A minibinder for a bacterial TIGR00725 family protein

The target is a bacterial protein of the TIGR00725 family. Its site spans helices, strands and loops, combining hydrophobic patches with several charged side chains.

Target sequence: MGRGVIFLPKFIVGVMGGGENVSAETVQTAYRLGKMIAQKGWVLLCGGRPAGVMEASARGAKDAGGLTVGILPDMDKGGASRYIDIAIATGMGDGRNYINALSSDIVVALPGRAGTVSEIALALKNGRKVILLAFDPGVVFDCYRDEGLLITADTPEEAIRLIEEFCPAR

Starting binder, 74 residues in four helices: SEEEFDEMERSVDRMFAMPKDEQARRAEKAIEALGGVMDEEGLAELRRKAARPLDNPEEIKGDLLEIVRQMRAQ

Co-folded model of the target and the binder:
Amino acid sequence: MGRGVIFLPKFIVGVMGGGENVSAETVQTAYRLGKMIAQKGWVLLCGGRPAGVMEASARGAKDAGGLTVGILPDMDKGGASRYIDIAIATGMGDGRNYINALSSDIVVALPGRAGTVSEIALALKNGRKVILLAFDPGVVFDCYRDEGLLITADTPEEAIRLIEEFCPAR
Amino acid sequence: SEEEFDEMERSVDRMFAMPKDEQARRAEKAIEALGGVMDEEGLAELRRKAARPLDNPEEIKGDLLEIVRQMRAQ
Repeated sequence: MGRGVIFLPKFIVGVMGGGENVSAETVQTAYRLGKMIAQKGWVLLCGGRPAGVMEASARGAKDAGGLTVGILPDMDKGGASRYIDIAIATGMGDGRNYINALSSDIVVALPGRAGTVSEIALALKNGRKVILLAFDPGVVFDCYRDEGLLITADTPEEAIRLIEEFCPAR
Repeated sequence: SEEEFDEMERSVDRMFAMPKDEQARRAEKAIEALGGVMDEEGLAELRRKAARPLDNPEEIKGDLLEIVRQMRAQ
């Protein structure tokens, strides 16, 4: 079924963040964010692997009965987190980040390392709005704050309120 | 640190490691697979958003590497 013509368009929240060596606090924040995304009836979209922020946010969404989408770098779905409902095997490696960023109506980025910062840069350069959740990547992205593409939230609750402001009336 | 910036450059390189035409072909297949999540209108919008970055990957790569260079200078 290649079309969703029989229901209202879904709102998609992309979630980015650290995969390895993420703090327990970051894991808890990702889990809470995922749960709240699902509670709003929004779709959680992530890189789909069973690692760090991706795993925790997907688990939170599933625990609240939400829909999760994973955009995988590999040619097959074997590496997908068990919390991903719809796994898409792109075979694009890290090039899949285009699909993640462009498929998202808005992106929430949690603490991560150099790879996460590079993903944020990719999203912003492609005109995607990004909420930094409890994450300070430094000043390099400050021009995007002036453009209205980049906003900081300190808590999942704040992030959800910001997302609601961007969500189409429905 | 210099190690973190080197890793950022490698991350950018990995994002663009695939030849342009192959990346575009795989992206088109991935977008079609998202038809299980998006309605026809959403899928068409995704295709429109994706066209420019997929047609001009070297420009985006250059912009990202410039961001890394700016971060090193700080």

Initially, binder helix 1 lies against target D94 and A114, helix 2 against target I88 and M92, helix 3 against target Y98 and L102, and helix 4 against target L122, K125 and V140. Every structure and binding outcome here comes from computation, not measurement. Each mutant is built from, and compared with, the best design so far, called the reference.

1. The predicted binding outcome for A27F, A33D and M38K together is a large loss. In helix 2, binder position 27 trades target M92 for I99, and D33 gives up alanine's packing on target I88. In the following loop, K38 loses methionine's contacts with target I12 and S103. Charges probably suit these largely nonpolar surfaces poorly, although no single replacement can be blamed. The starting design remains the reference.

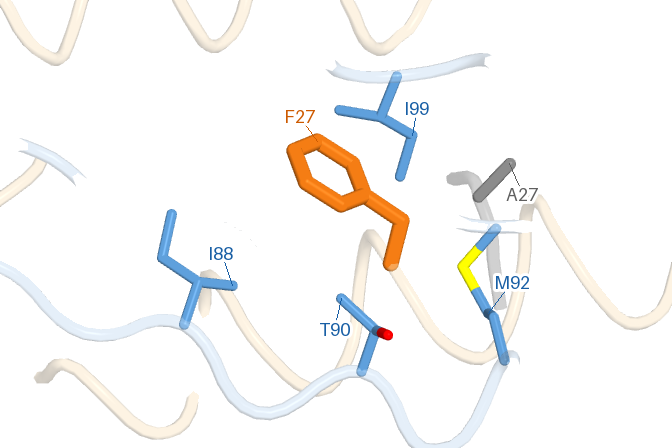
A27F near target I88, T90, M92 and I99, with the old side chain gray, the new one orange and target residues blue. Throughout, dashed lines are the polar contacts of just the one model drawn; the text counts only contacts that most of the models share.

2. R14I is worth a look, because it is predicted to impair binding. In helix 1, the arginine rests against target D94 and forms a salt bridge with it, whereas isoleucine only grazes it. An exposed carboxylate likely prefers a long, positively charged partner. The binder keeps R14.

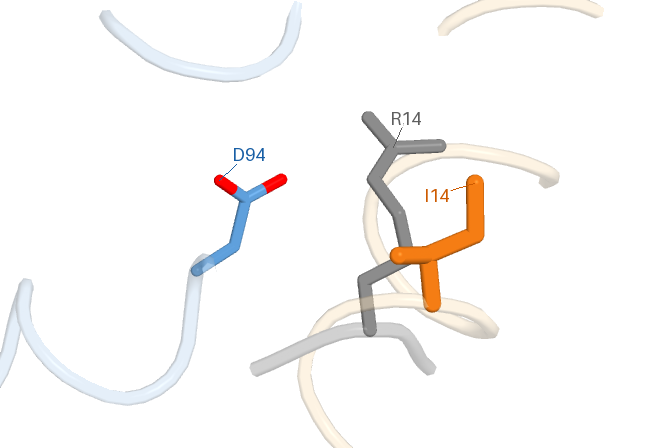
R14I beside target D94.

3. The complex formed with the binder bearing P57T and L64D is predicted to be far looser than with the reference. In helix 4, T57 loses a marginal contact with target Y98, while D64 exchanges leucine's packing on target A121 and L122 for a salt bridge to target K125. The ion pair may be poor compensation for that hydrophobic contact. Both replacements are dropped.

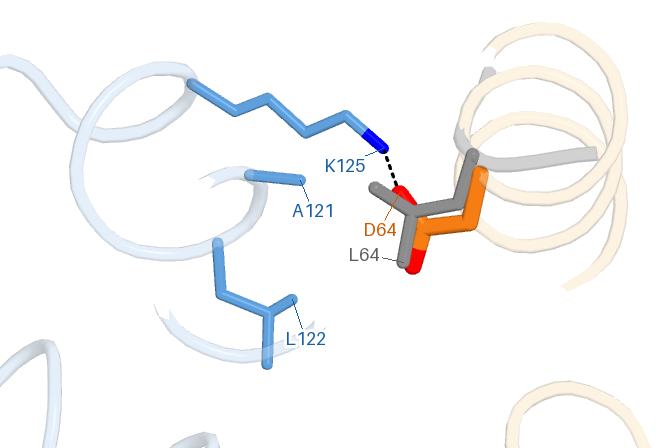
L64D with target A121, L122 and K125.

4. Should E4R, L43F and L46F be adopted, the target is expected to be held far more weakly. Neither R4 nor F43 of the binder makes a lasting contact. In helix 3, position 46 moves from target L102 to S103, and the binder as a whole shifts, perhaps to accommodate the bulkier rings. The reference stands.

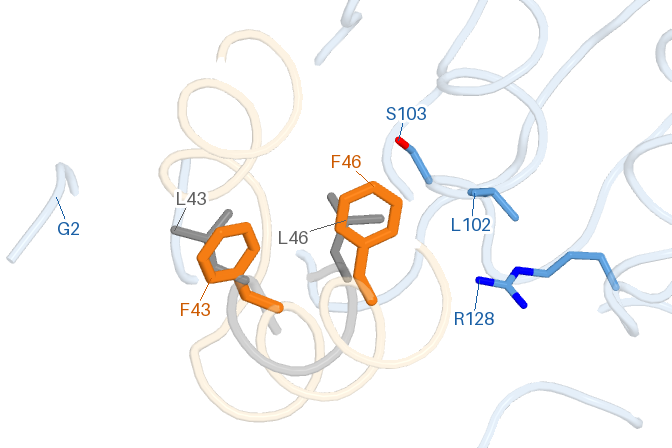
L46F and L43F with target L102, S103 and R128.

5. According to the prediction, the mutant with L34K and I60L binds far worse than the reference. Binder L34 originally covers target I88, and binder I60 sits at the fringe of the interface. The mutant cannot be placed reliably, so its contacts are unknown. A lysine facing a hydrophobic strand is a plausible cause, and neither replacement is kept.

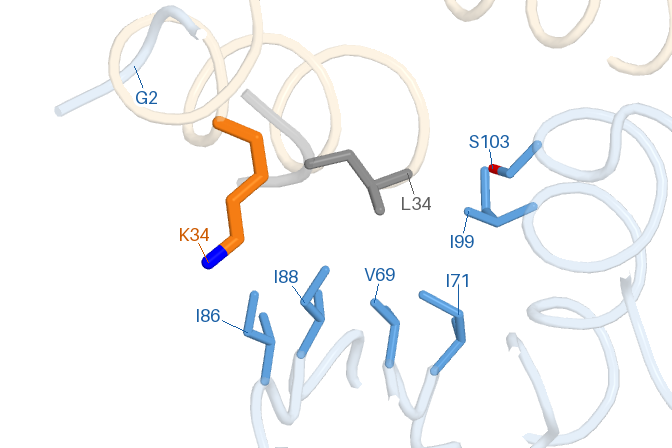
L34K, overlaid on the reference pose, with target V69, I71, I86, I88 and I99.

6. Relative to the reference, the computed outcome for V37L with M71E is a loss of binding. Binder loop position 37 retains target I86 but releases V69. In helix 4, E71 touches target V139 in place of the V117 and V140 that methionine spans. Either loss of nonpolar packing could matter, and the pair is discarded.

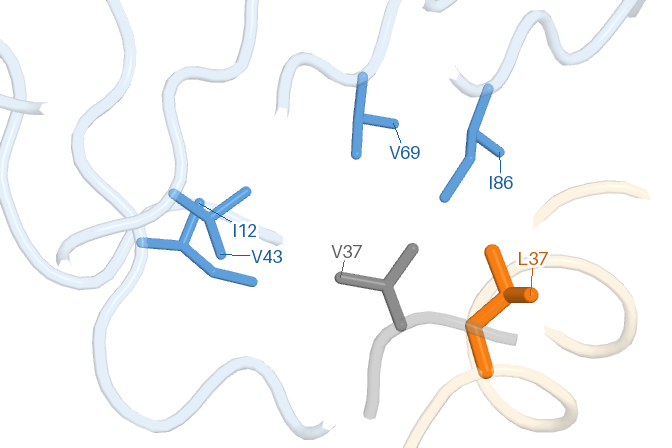
V37L among target I12, V43, V69 and I86.

7. G36P with I67V merits attention, because it improves predicted binding. In the binder loop, proline settles against target I86, which glycine hardly reaches, and may also stiffen the backbone. In helix 4, the smaller V67 keeps target V140 and F141 but leaves K125. Elsewhere, binder S11 gains a hydrogen bond to target D94. The contributions cannot be separated, and both replacements enter the reference.

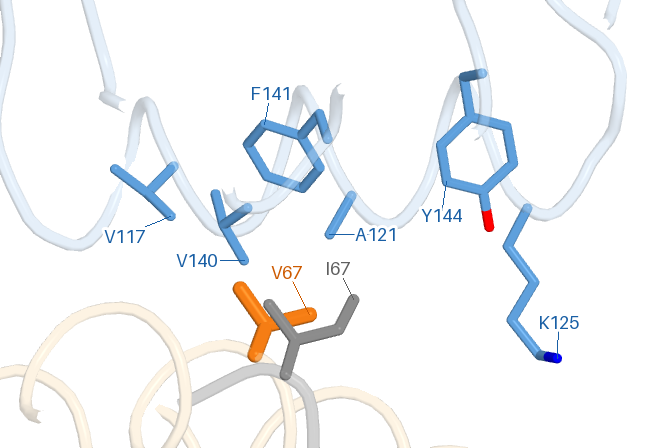
I67V with target V117, A121, K125, V140 and F141.

8. The modelled complex with the binder bearing M38Y is much looser than with the reference. Tyrosine preserves the loop's contact with target I12 and hydrogen-bonds to the backbone of target S103, against which methionine packs. However, binder K49 and Q74 lose hydrogen bonds to the target backbone at N126 and P137, respectively. The rigid ring may fit less easily than flexible methionine, which stays.

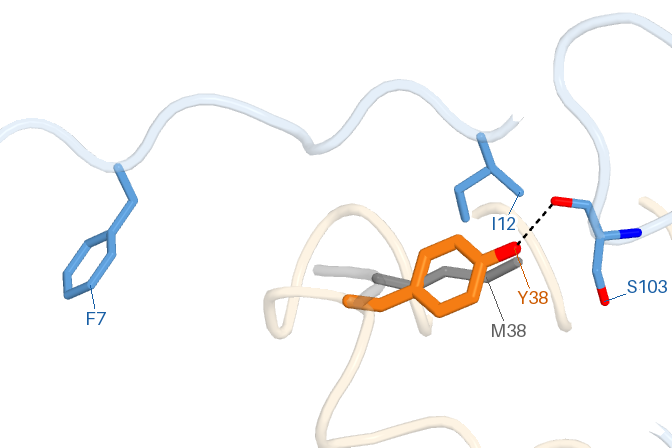
M38Y with target F7, I12 and S103.

9. If A30Q, A33K and I60V are adopted, the predicted hold on the target is far weaker. The two helix 2 alanines lie against target T90 and I88 in the reference, while binder I60 only brushes the target. No dependable arrangement emerges for the mutant. Long polar side chains may not fit where the helix approaches so closely. The reference is unchanged.

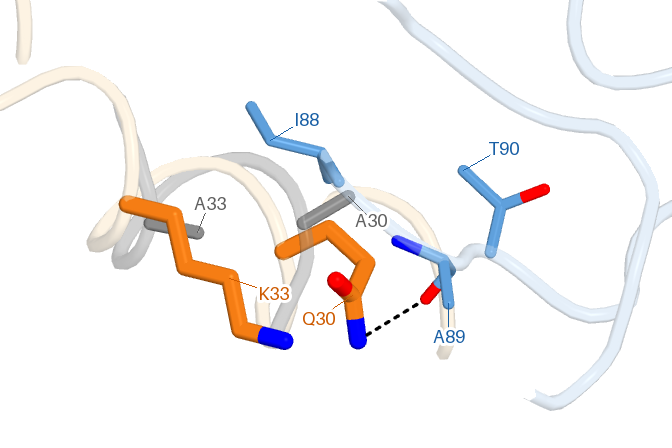
A30Q and A33K with target I88, A89 and T90.

10. The prediction has the mutant with K49E, I60T and D63E binding better than the reference. In helix 3, K49 puts a positive charge near target R128; glutamate forms a salt bridge there and still contacts target L102, though hydrogen bonds to target Y98 and N126 disappear. Binder T60 stays peripheral, and E63 leans on target K125 without the earlier salt bridge. Turning repulsion into attraction is a likely explanation, but it is not tested alone. All three replacements are carried forward.

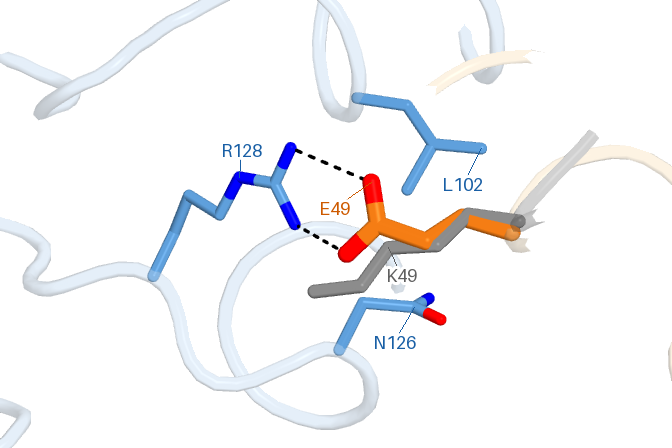
K49E with target L102, N126 and R128.

11. The modelled outcome for A27S with Q74M is a loss of binding. In helix 2, serine has only glancing contact with target M92, where alanine sits firmly. At the binder's C terminus, Q74 hydrogen-bonds to the backbone of target P137, V139 and V140, whereas methionine merely packs against the two valines. This target loop probably favors an amide partner, though either replacement may contribute. Neither is retained.

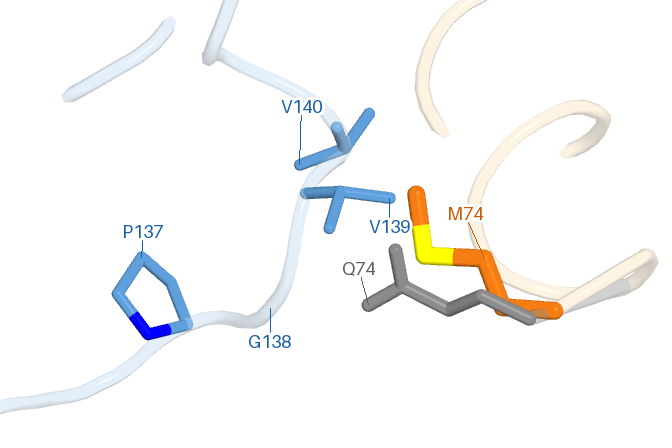
Q74M beside target P137, G138, V139 and V140.

12. The combination of P36G, M38L and T60I is worth examining, because it greatly impairs predicted binding. Binder G36 lets go of target I86, L38 loses target S103 and scarcely reaches I12, and the intervening V37 no longer packs against target K10 and V43. Binder position 60 remains marginal, so a loosened loop is the likelier cause. The reference stands.

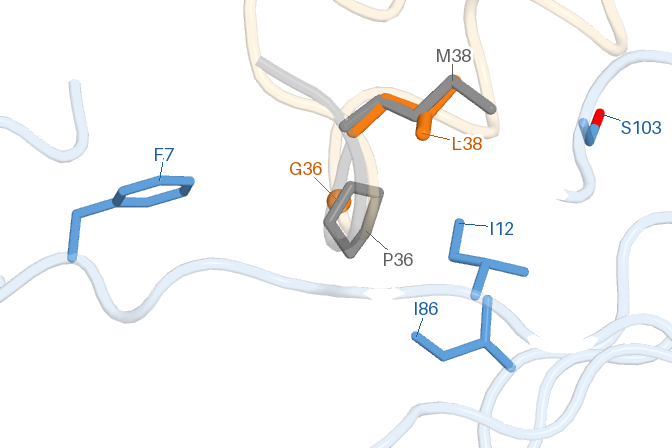
M38L and P36G with target F7, I12, I86 and S103.

13. The complex with the binder bearing R26E is expected to be far looser than with the reference. From helix 2, arginine lies along target M75, G91 and M92 and hydrogen-bonds to the G91 backbone. Glutamate keeps only the M92 contact, presumably because it is shorter and cannot donate a hydrogen bond to a carbonyl. Binder A30 also leaves target T90. R26 is retained.

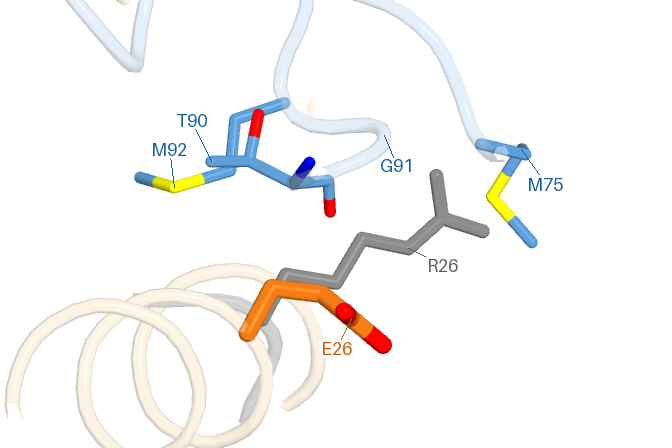
R26E with target M75, T90, G91 and M92.

14. Should R14Q, A27M and L64F be adopted, the target is predicted to be held much more weakly. Binder Q14 loses the salt bridge to target D94, and binder M15 also parts from that aspartate. The larger M27 and F64 add contacts with target I99 and A121, respectively, but may crowd the interface. The lost bridge echoes mutant 2 without being established as the cause. None of the three is kept.

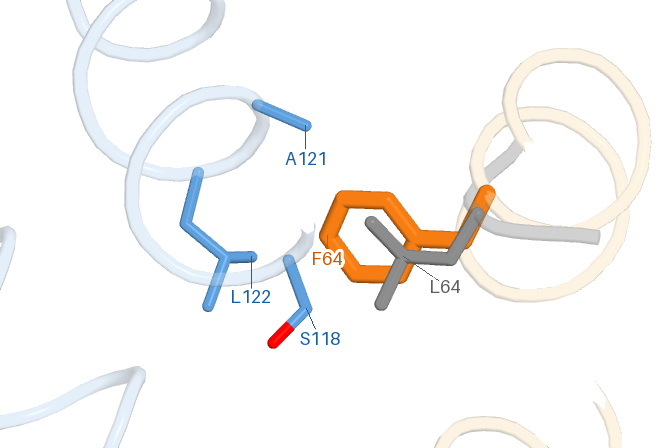
L64F with target S118, A121 and L122.

15. According to the prediction, the P53I mutant binds better than the reference. Both side chains meet target Y98 from helix 3, and binder Q23 now hydrogen-bonds to that tyrosine while leaving target M92. Isoleucine may cover the aromatic ring better, and it restores a backbone NH that could steady the helix. This mutant becomes the reference.

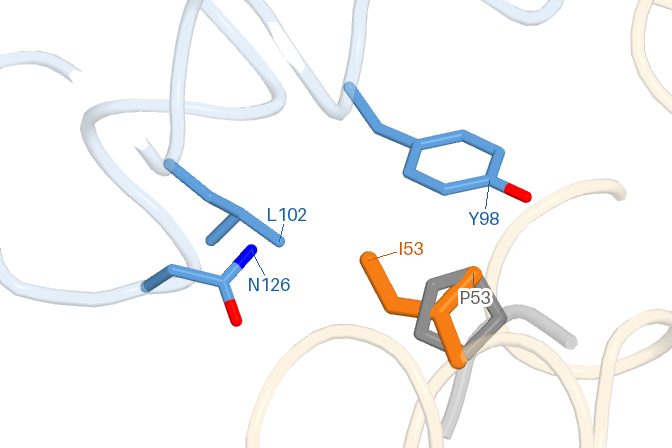
P53I with target Y98, L102 and N126.

16. The predicted binding outcome for L54N is essentially no change. In helix 3, leucine's packing against target Y98 gives way to a hydrogen bond from asparagine. Tyrosine offers both a ring and a hydroxyl, which may explain why either partner serves. The reference keeps L54.

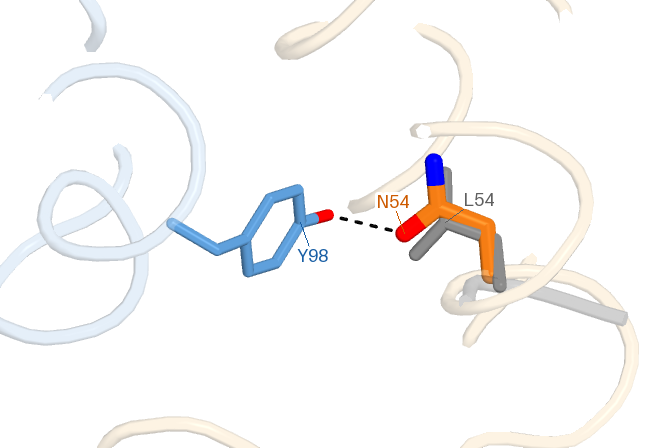
L54N beside target Y98.

17. The set S11H, V37I and L54M deserves a look, because it leaves predicted binding about the same. Binder H11 keeps serine's hydrogen bond to target D94 and adds one to N97. Binder I37 preserves the backbone pairing with target K10 but loses V43 and V69, while binder M54 still meets target Y98. Gains and losses may cancel, and the replacements are not adopted.

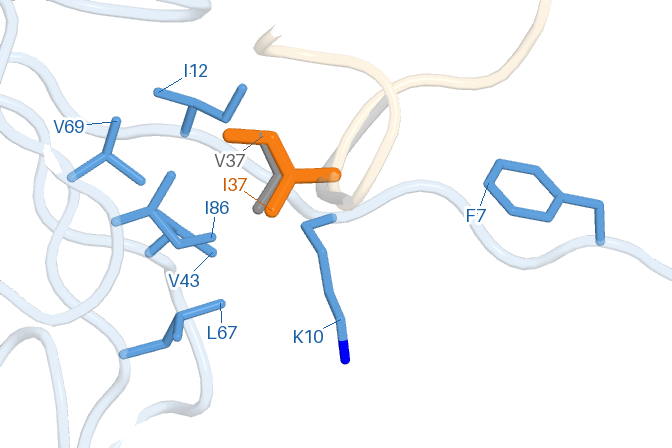
V37I with target K10, I12, V43 and V69.

The best design overall is mutant 15, which carries G36P, K49E, P53I, I60T, D63E and I67V. It is predicted to bind far better than the starting design, and its interface is modelled with confidence.

Final sequence: SEEEFDEMERSVDRMFAMPKDEQARRAEKAIEALGPVMDEEGLAELRREAARILDNPEETKGELLEVVRQMRAQ

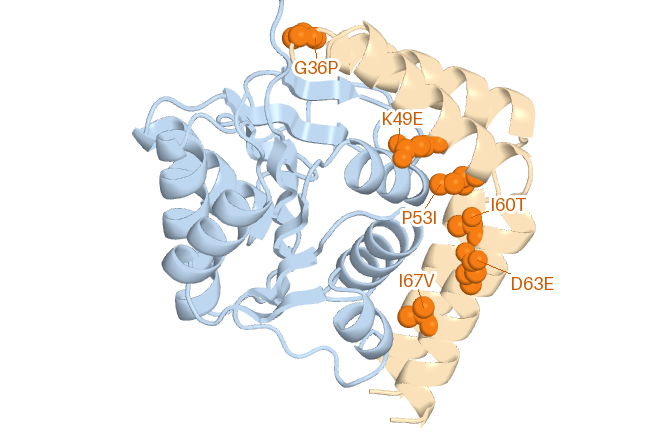
The whole final complex, with the target pale blue, the binder pale orange and side chains that differ from the start as orange spheres.

The predictions favor a binder with closely fitted nonpolar side chains along the target's strands: A33 and L34 against target I88, and a loop of P36, V37 and M38 over target I86, V69 and I12. Methionine is preferred to tyrosine at binder position 38, and mutants with lysine or leucine there also fare poorly. Small alanines at binder 27 and 30 suit target M92 and T90. Further hydrophobic contact comes from binder L46 on target L102, I53 on target Y98, L64 on target L122, and V67 and M71 around target V140. Binder position 54 tolerates a polar or nonpolar side chain.

Around these patches, the predictions favor matched polar partners: binder R14 for target D94, R26 for the target G91 backbone, E49 for target R128, and Q74 for the target backbone from P137 to V140. They disfavor giving up either arginine, placing charges at binder 33, 34, 38, 64 or 71, and adding bulk at binder 27, 30, 46 or 64. Only the findings at binder 14, 26, 38, 53 and 54 rest on single replacements; the others are inferred from combined replacements and modelled contacts.